Mutating a nanobody against ABHD11

The starting design was a 121-residue nanobody (VHH) with no well-defined way of sitting on its target, so none of its contacts could be trusted. That target was the sn-1-specific diacylglycerol lipase ABHD11 from Trichonephila inaurata madagascariensis, possibly just one domain of it. All structures and binding outcomes here came from computation, and nothing was measured in an assay.

Target sequence: MIILWIANISFSQLFFAPMKLAYKVFEPVNGSNTRLSPLIFLHGIALSKEYWGNIPQIIANNTGRKAYVPDTRNHGESFWSEEFNDQLLMEDLFCFMDDIKAPKAVLIGHSMGGFIACKATLTAVRNS

Starting nanobody: EVQLVESGGGLVQAGGSLRLSCAASGRTSSIYKMGWFRQAPGKERTFVARIRWSDGSTYYADSVKGRFTISRDNAKNTVYLQMNSLKPEDTAIYYCAALTIISGYGLQTYWGQGTQVTVSS

Residues are numbered sequentially along each chain, without an antibody numbering scheme. Every mutation was in the nanobody, and each variant was compared with the parent, meaning the best design up to that point.

1. Leu99→Phe put an aromatic ring in CDR3, where the leucine had no dependable target partner. Incorporating it was predicted to reduce affinity. The variant's placement was also uncertain, so there were no contacts to explain the drop, and leucine stayed.

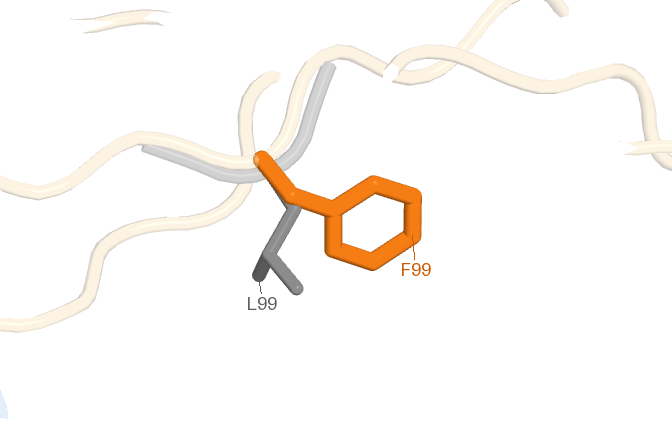
Leu99→Phe, with the old binder laid onto the new pose, the old side chain gray and the new one orange; target residues are blue in these close-ups, though none is near enough to appear here. Here and below, any dashes link polar atoms that lie close in one sampled model; only those that persist from model to model count as bonds in the text.

2. Tyr59→Asn swapped a CDR2 ring, also without known contacts, for a small amide. According to the structural model, this decreased binding. The nanobody still found no settled position. Losing a broad surface for packing may have mattered, but that was only a guess, and tyrosine was kept.

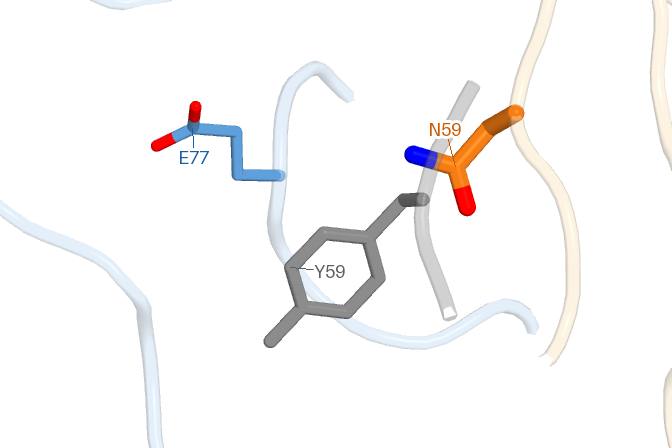
Tyr59→Asn, shown with target Glu77.

3. Tyr32→Trp enlarged a CDR1 aromatic whose neighbors on the target were undefined. This variant seemed, in the prediction, to bind less strongly than the parent. The bigger ring brought no reliable docking, and the mutation was dropped.

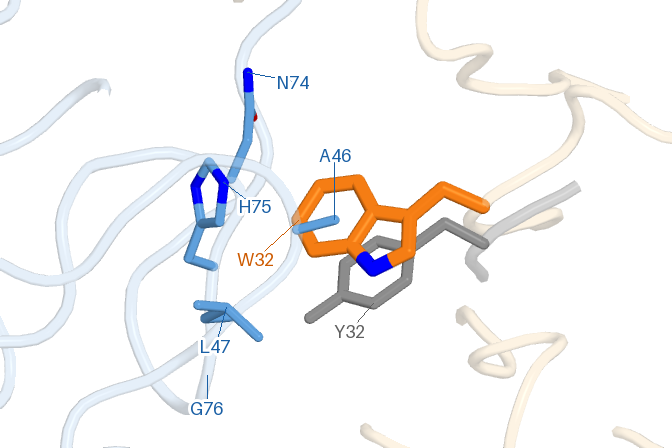
Tyr32→Trp, shown with target Ala46, Leu47, Asn74, His75 and Gly76.

4. Tyr32→Arg replaced the same tyrosine with a long, positively charged side chain. Arginine here was expected to lower affinity. The binding mode remained unresolved, leaving no structural explanation, and the starting design was still the parent.

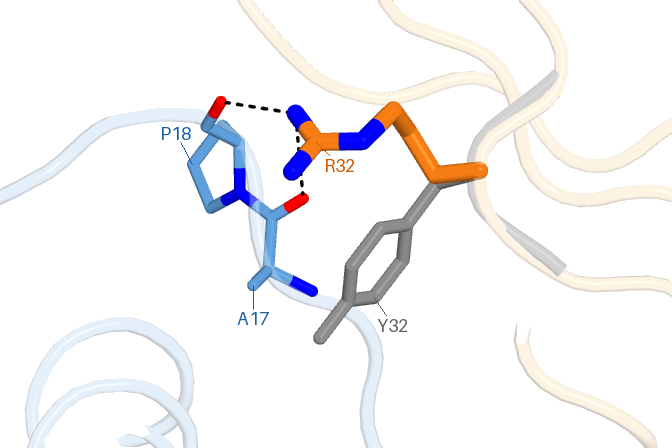
Tyr32→Arg, with the old binder laid onto the new pose and target Ala17 and Pro18 drawn.

5. Tyr32→Phe removed just the hydroxyl from that tyrosine, which had no assignable contacts. Introducing it was predicted to raise binding. The nanobody now took up a defined position, with Phe32 resting against target Ala46. An alanine methyl suits a nonpolar ring, and the comparison with tyrosine, tryptophan and arginine suggested that this spot preferred moderate size without polar groups. This variant became the parent.

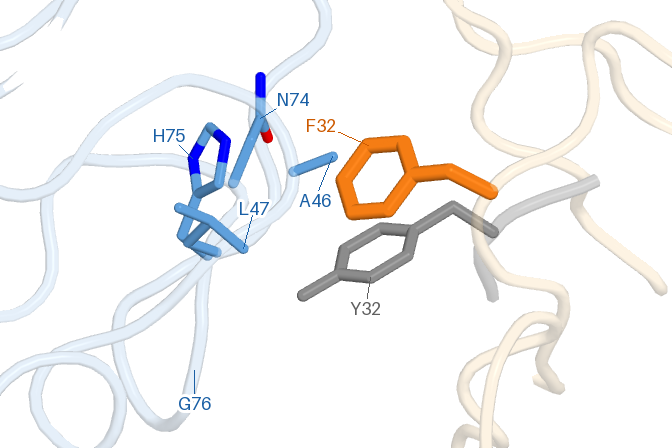
Tyr32→Phe, shown with target Ala46, Leu47, Asn74, His75 and Gly76.

6. Phe32→Tyr was combined with Thr109→Leu in CDR3. Phe32 had been lying against target Ala46, while Thr109 both hydrogen-bonded to and packed against target Trp80. Incorporating the pair was predicted to reduce affinity, and the docking became uncertain again. The hydroxyl was back at 32 and gone from 109, so this variant alone could not separate the two effects. Neither mutation was retained.

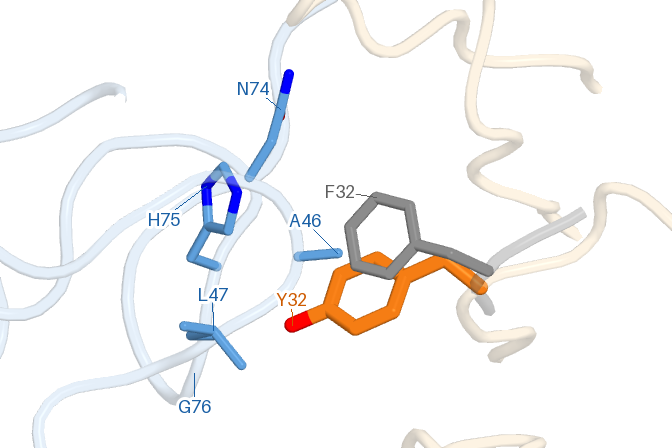
Phe32→Tyr, shown with target Ala46, Leu47, Asn74, His75 and Gly76.

7. Thr109→Leu was then made alone, replacing the threonine that hydrogen-bonded to and lay against target Trp80. According to the structural model, binding decreased sharply. No dependable pose survived, even with Phe32 present. Leucine's side chain cannot hydrogen-bond, and this particular parent may have relied on that bond to hold its position. The parent was unchanged.

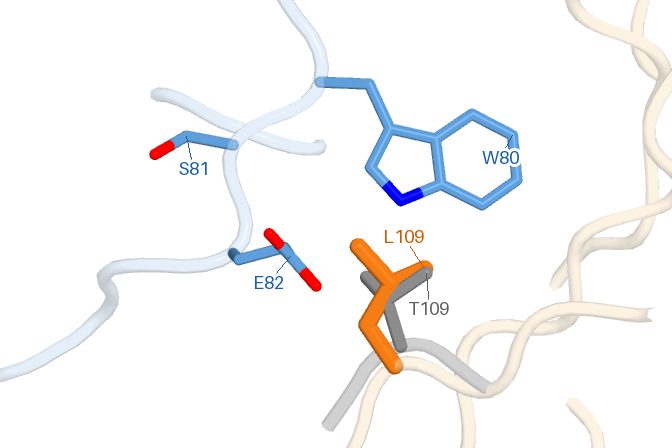
Thr109→Leu, with the variant laid onto the earlier design's pose and target Trp80, Ser81 and Glu82 drawn.

8. Phe32→Tyr was paired with Thr109→Ile, again altering the residues that met target Ala46 and Trp80. The modelled variant seemed to bind far less strongly than the parent, and it could not be placed reliably. Isoleucine keeps threonine's branching but lacks its hydroxyl. With tyrosine also restored, the loss could not be assigned to either mutation, and both were discarded.

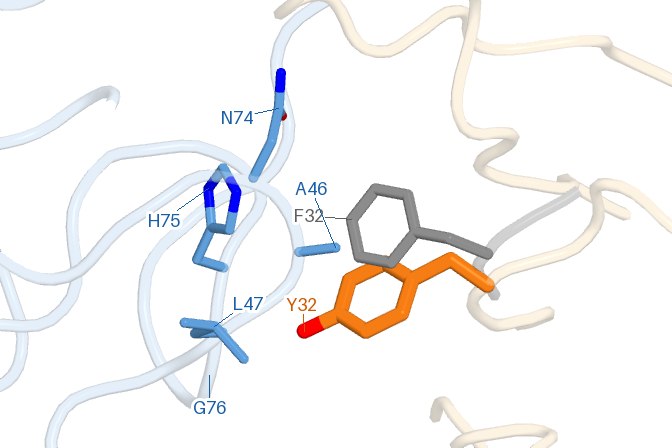
Phe32→Tyr in the variant carrying Ile109, shown with target Ala46, Leu47, Asn74, His75 and Gly76.

9. Tyr59→Arg came together with Ile101→Trp in CDR3. Tyr59 had packed against target Glu77, and Ile101 had only grazed target Ala46. The pair was expected to lower affinity greatly. Although arginine can pair with glutamate, no stable arrangement emerged to support a salt bridge. The lost tyrosine ring, the added tryptophan bulk or both could have been responsible, and neither mutation went forward.

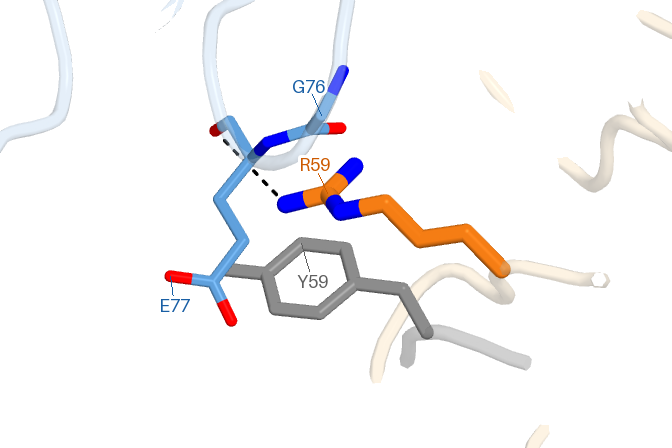
Tyr59→Arg, shown with target Gly76 and Glu77.

10. Lys33→His changed a CDR1 residue that hydrogen-bonded to the backbone of target Asn74 and leaned on target Trp80. Introducing it was predicted to lower binding steeply, and the defined pose disappeared. Histidine is shorter and stiffer, so it probably could not lie along the tryptophan and still reach the backbone. Lysine stayed.

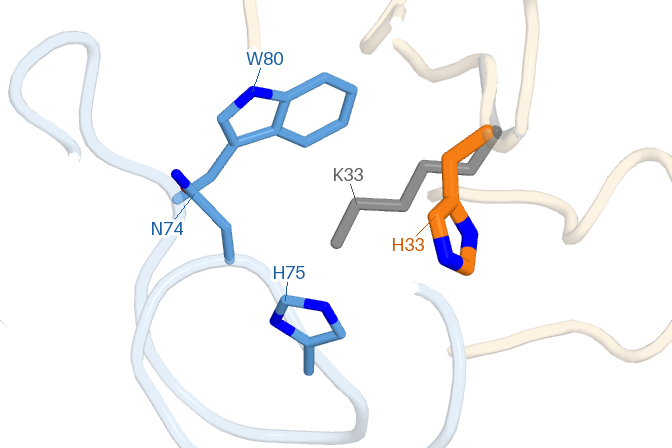
Lys33→His, with the variant laid onto the earlier design's pose and target Asn74, His75 and Trp80 drawn.

11. Arg50→His in CDR2 was made with Gly104→Glu in CDR3. Arg50 had packed against target Trp80, whereas Gly104 had no consistent partner. Incorporating both was predicted to boost affinity greatly. His50 kept the Trp80 contact, and Glu104 just brushed target Ile45. A compact ring might fit the tryptophan better, and replacing glycine might steady CDR3, but the contacts changed too little to explain so large a gain. Neither mutation was tested alone, and both entered the new parent.

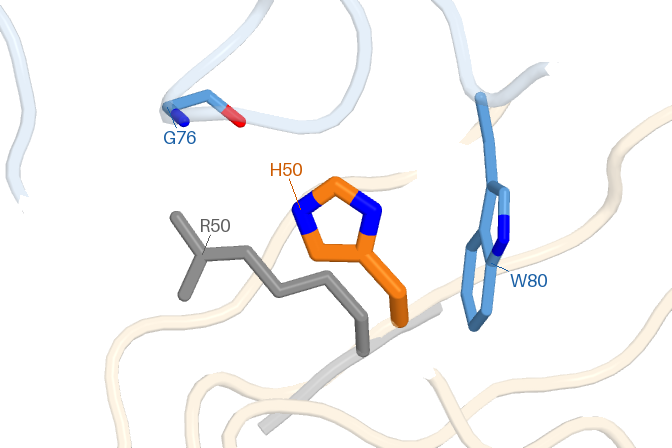
Arg50→His, shown with target Gly76 and Trp80.

12. Lys33→Met put an uncharged chain of similar shape in place of the lysine bridging target Trp80 and the Asn74 backbone. According to the structural model, this decreased binding severely, and the nanobody's position became unclear. Methionine offers a flexible packing surface but no side-chain hydrogen-bond donor. Together with the histidine result, this suggested that both lysine's reach and its charged amine mattered, and it was retained.

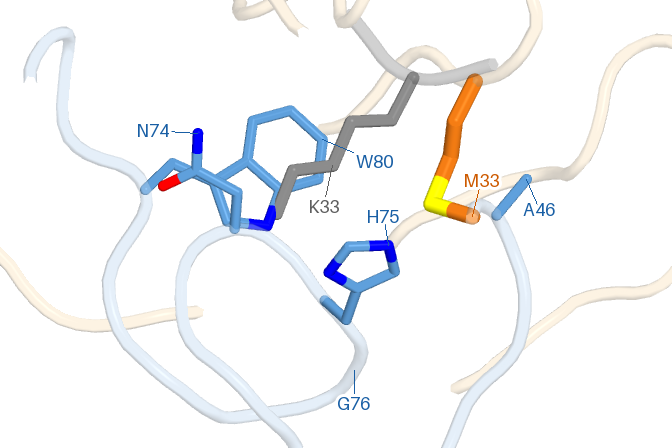
Lys33→Met, shown with target Ala46, Asn74, His75, Gly76 and Trp80.

13. Ser103→Thr added a methyl to a CDR3 residue in glancing contact with target Ile45. The variant seemed, by the prediction, to bind less strongly than the parent. Threonine made the same marginal contact, so the interface offered no explanation. Its branching may have suited the loop less well, and serine was kept.

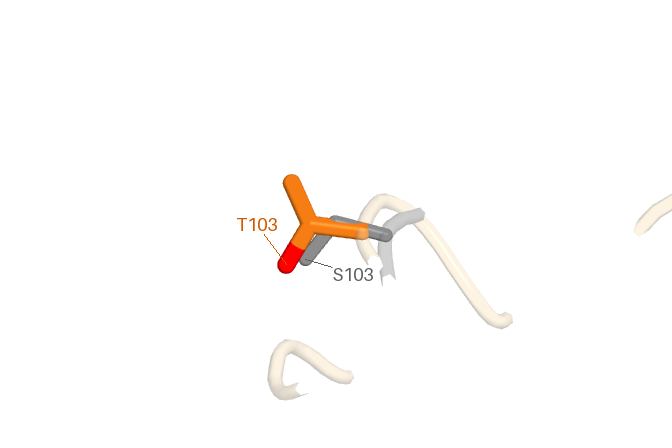
Ser103→Thr, with no target residue near enough to be drawn.

14. Gly106→Phe placed a large ring where CDR3 had lightly touched target Ile45 and Phe84. This mutation was expected to lower affinity. Despite those hydrophobic neighbors, the ring touched them only faintly, and the nanobody's Leu107 lost its packing against target Asn74. The bulk, or the loss of glycine's flexibility, probably shifted the loop. Glycine remained.

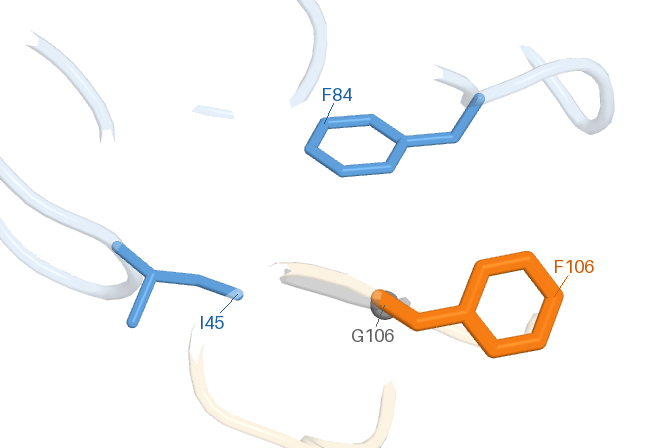
Gly106→Phe, shown with target Ile45 and Phe84.

15. Thr109→Leu was made in the parent carrying His50 and Glu104, where the threonine still hydrogen-bonded to and packed against target Trp80. Introducing it was predicted to raise binding. Leucine gave up the hydrogen bond but spread across target Trp80, Ser81 and Glu82. In the nanobody, Lys33 gained a hydrogen bond to the target's Gly76 backbone, while Trp111 lost its packing on target Glu82. The same mutation had fared very badly in variant 7, so His50, Glu104 or both presumably secured the pose enough for broader packing to outweigh the lost bond. It was kept.

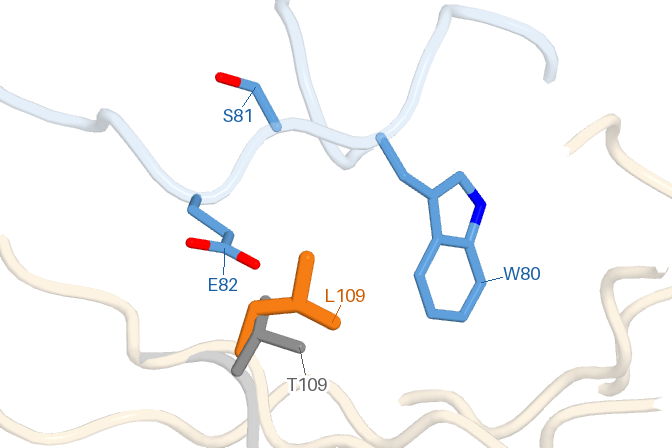
Thr109→Leu, shown with target Trp80, Ser81 and Glu82.

The best design overall carried Tyr32→Phe, Arg50→His, Gly104→Glu and Thr109→Leu. It was predicted to bind far better than the start, with moderate confidence in the modelled interface.

Final nanobody: EVQLVESGGGLVQAGGSLRLSCAASGRTSSIFKMGWFRQAPGKERTFVAHIRWSDGSTYYADSVKGRFTISRDNAKNTVYLQMNSLKPEDTAIYYCAALTIISEYGLQLYWGQGTQVTVSS

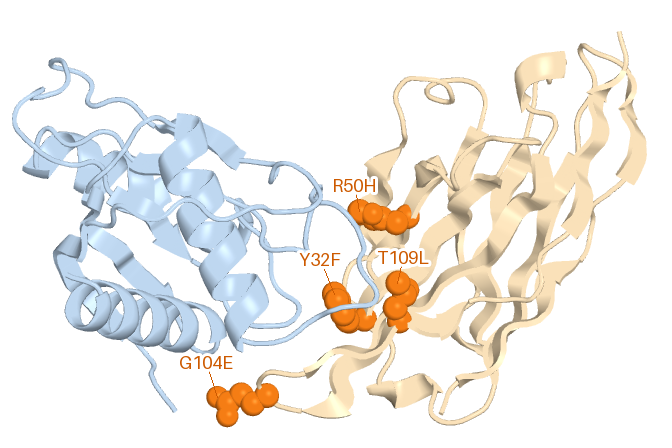
The whole final complex, with the target pale blue, the nanobody pale orange and the side chains that differ from the start as orange spheres.

The predictions favored a binder that gripped mainly the target's loops, centered on Trp80. The nanobody surrounded that ring with Lys33, His50, Ala97, Leu99, Leu109 and framework Phe37. Lys33 also hydrogen-bonded to the backbone of target Asn74 and Gly76, and Phe32 covered target Ala46 and His75.

Around this core, the nanobody's Ile101 met target Ala46, Tyr59 lay against target Glu77, and Leu107 contacted target Ile45, Asn74 and Phe84. Its Tyr105 reached the target's helical Met112 and Phe115, while Arg52 and Trp111 hydrogen-bonded to target Ser48 and Glu82, respectively. Several of these positions were never varied, so their importance was inferred from contacts alone.

For this target, the predictions favored a plain nonpolar ring at nanobody position 32, lysine's long hydrogen-bond donor at 33, and His50 with Glu104 as a pair. They favored leucine's wider packing at 109 only once that pair was present, and threonine before then. They argued against tyrosine, tryptophan or arginine at 32, histidine or methionine at 33, and extra bulk at 103 or 106, even beside hydrophobic target residues.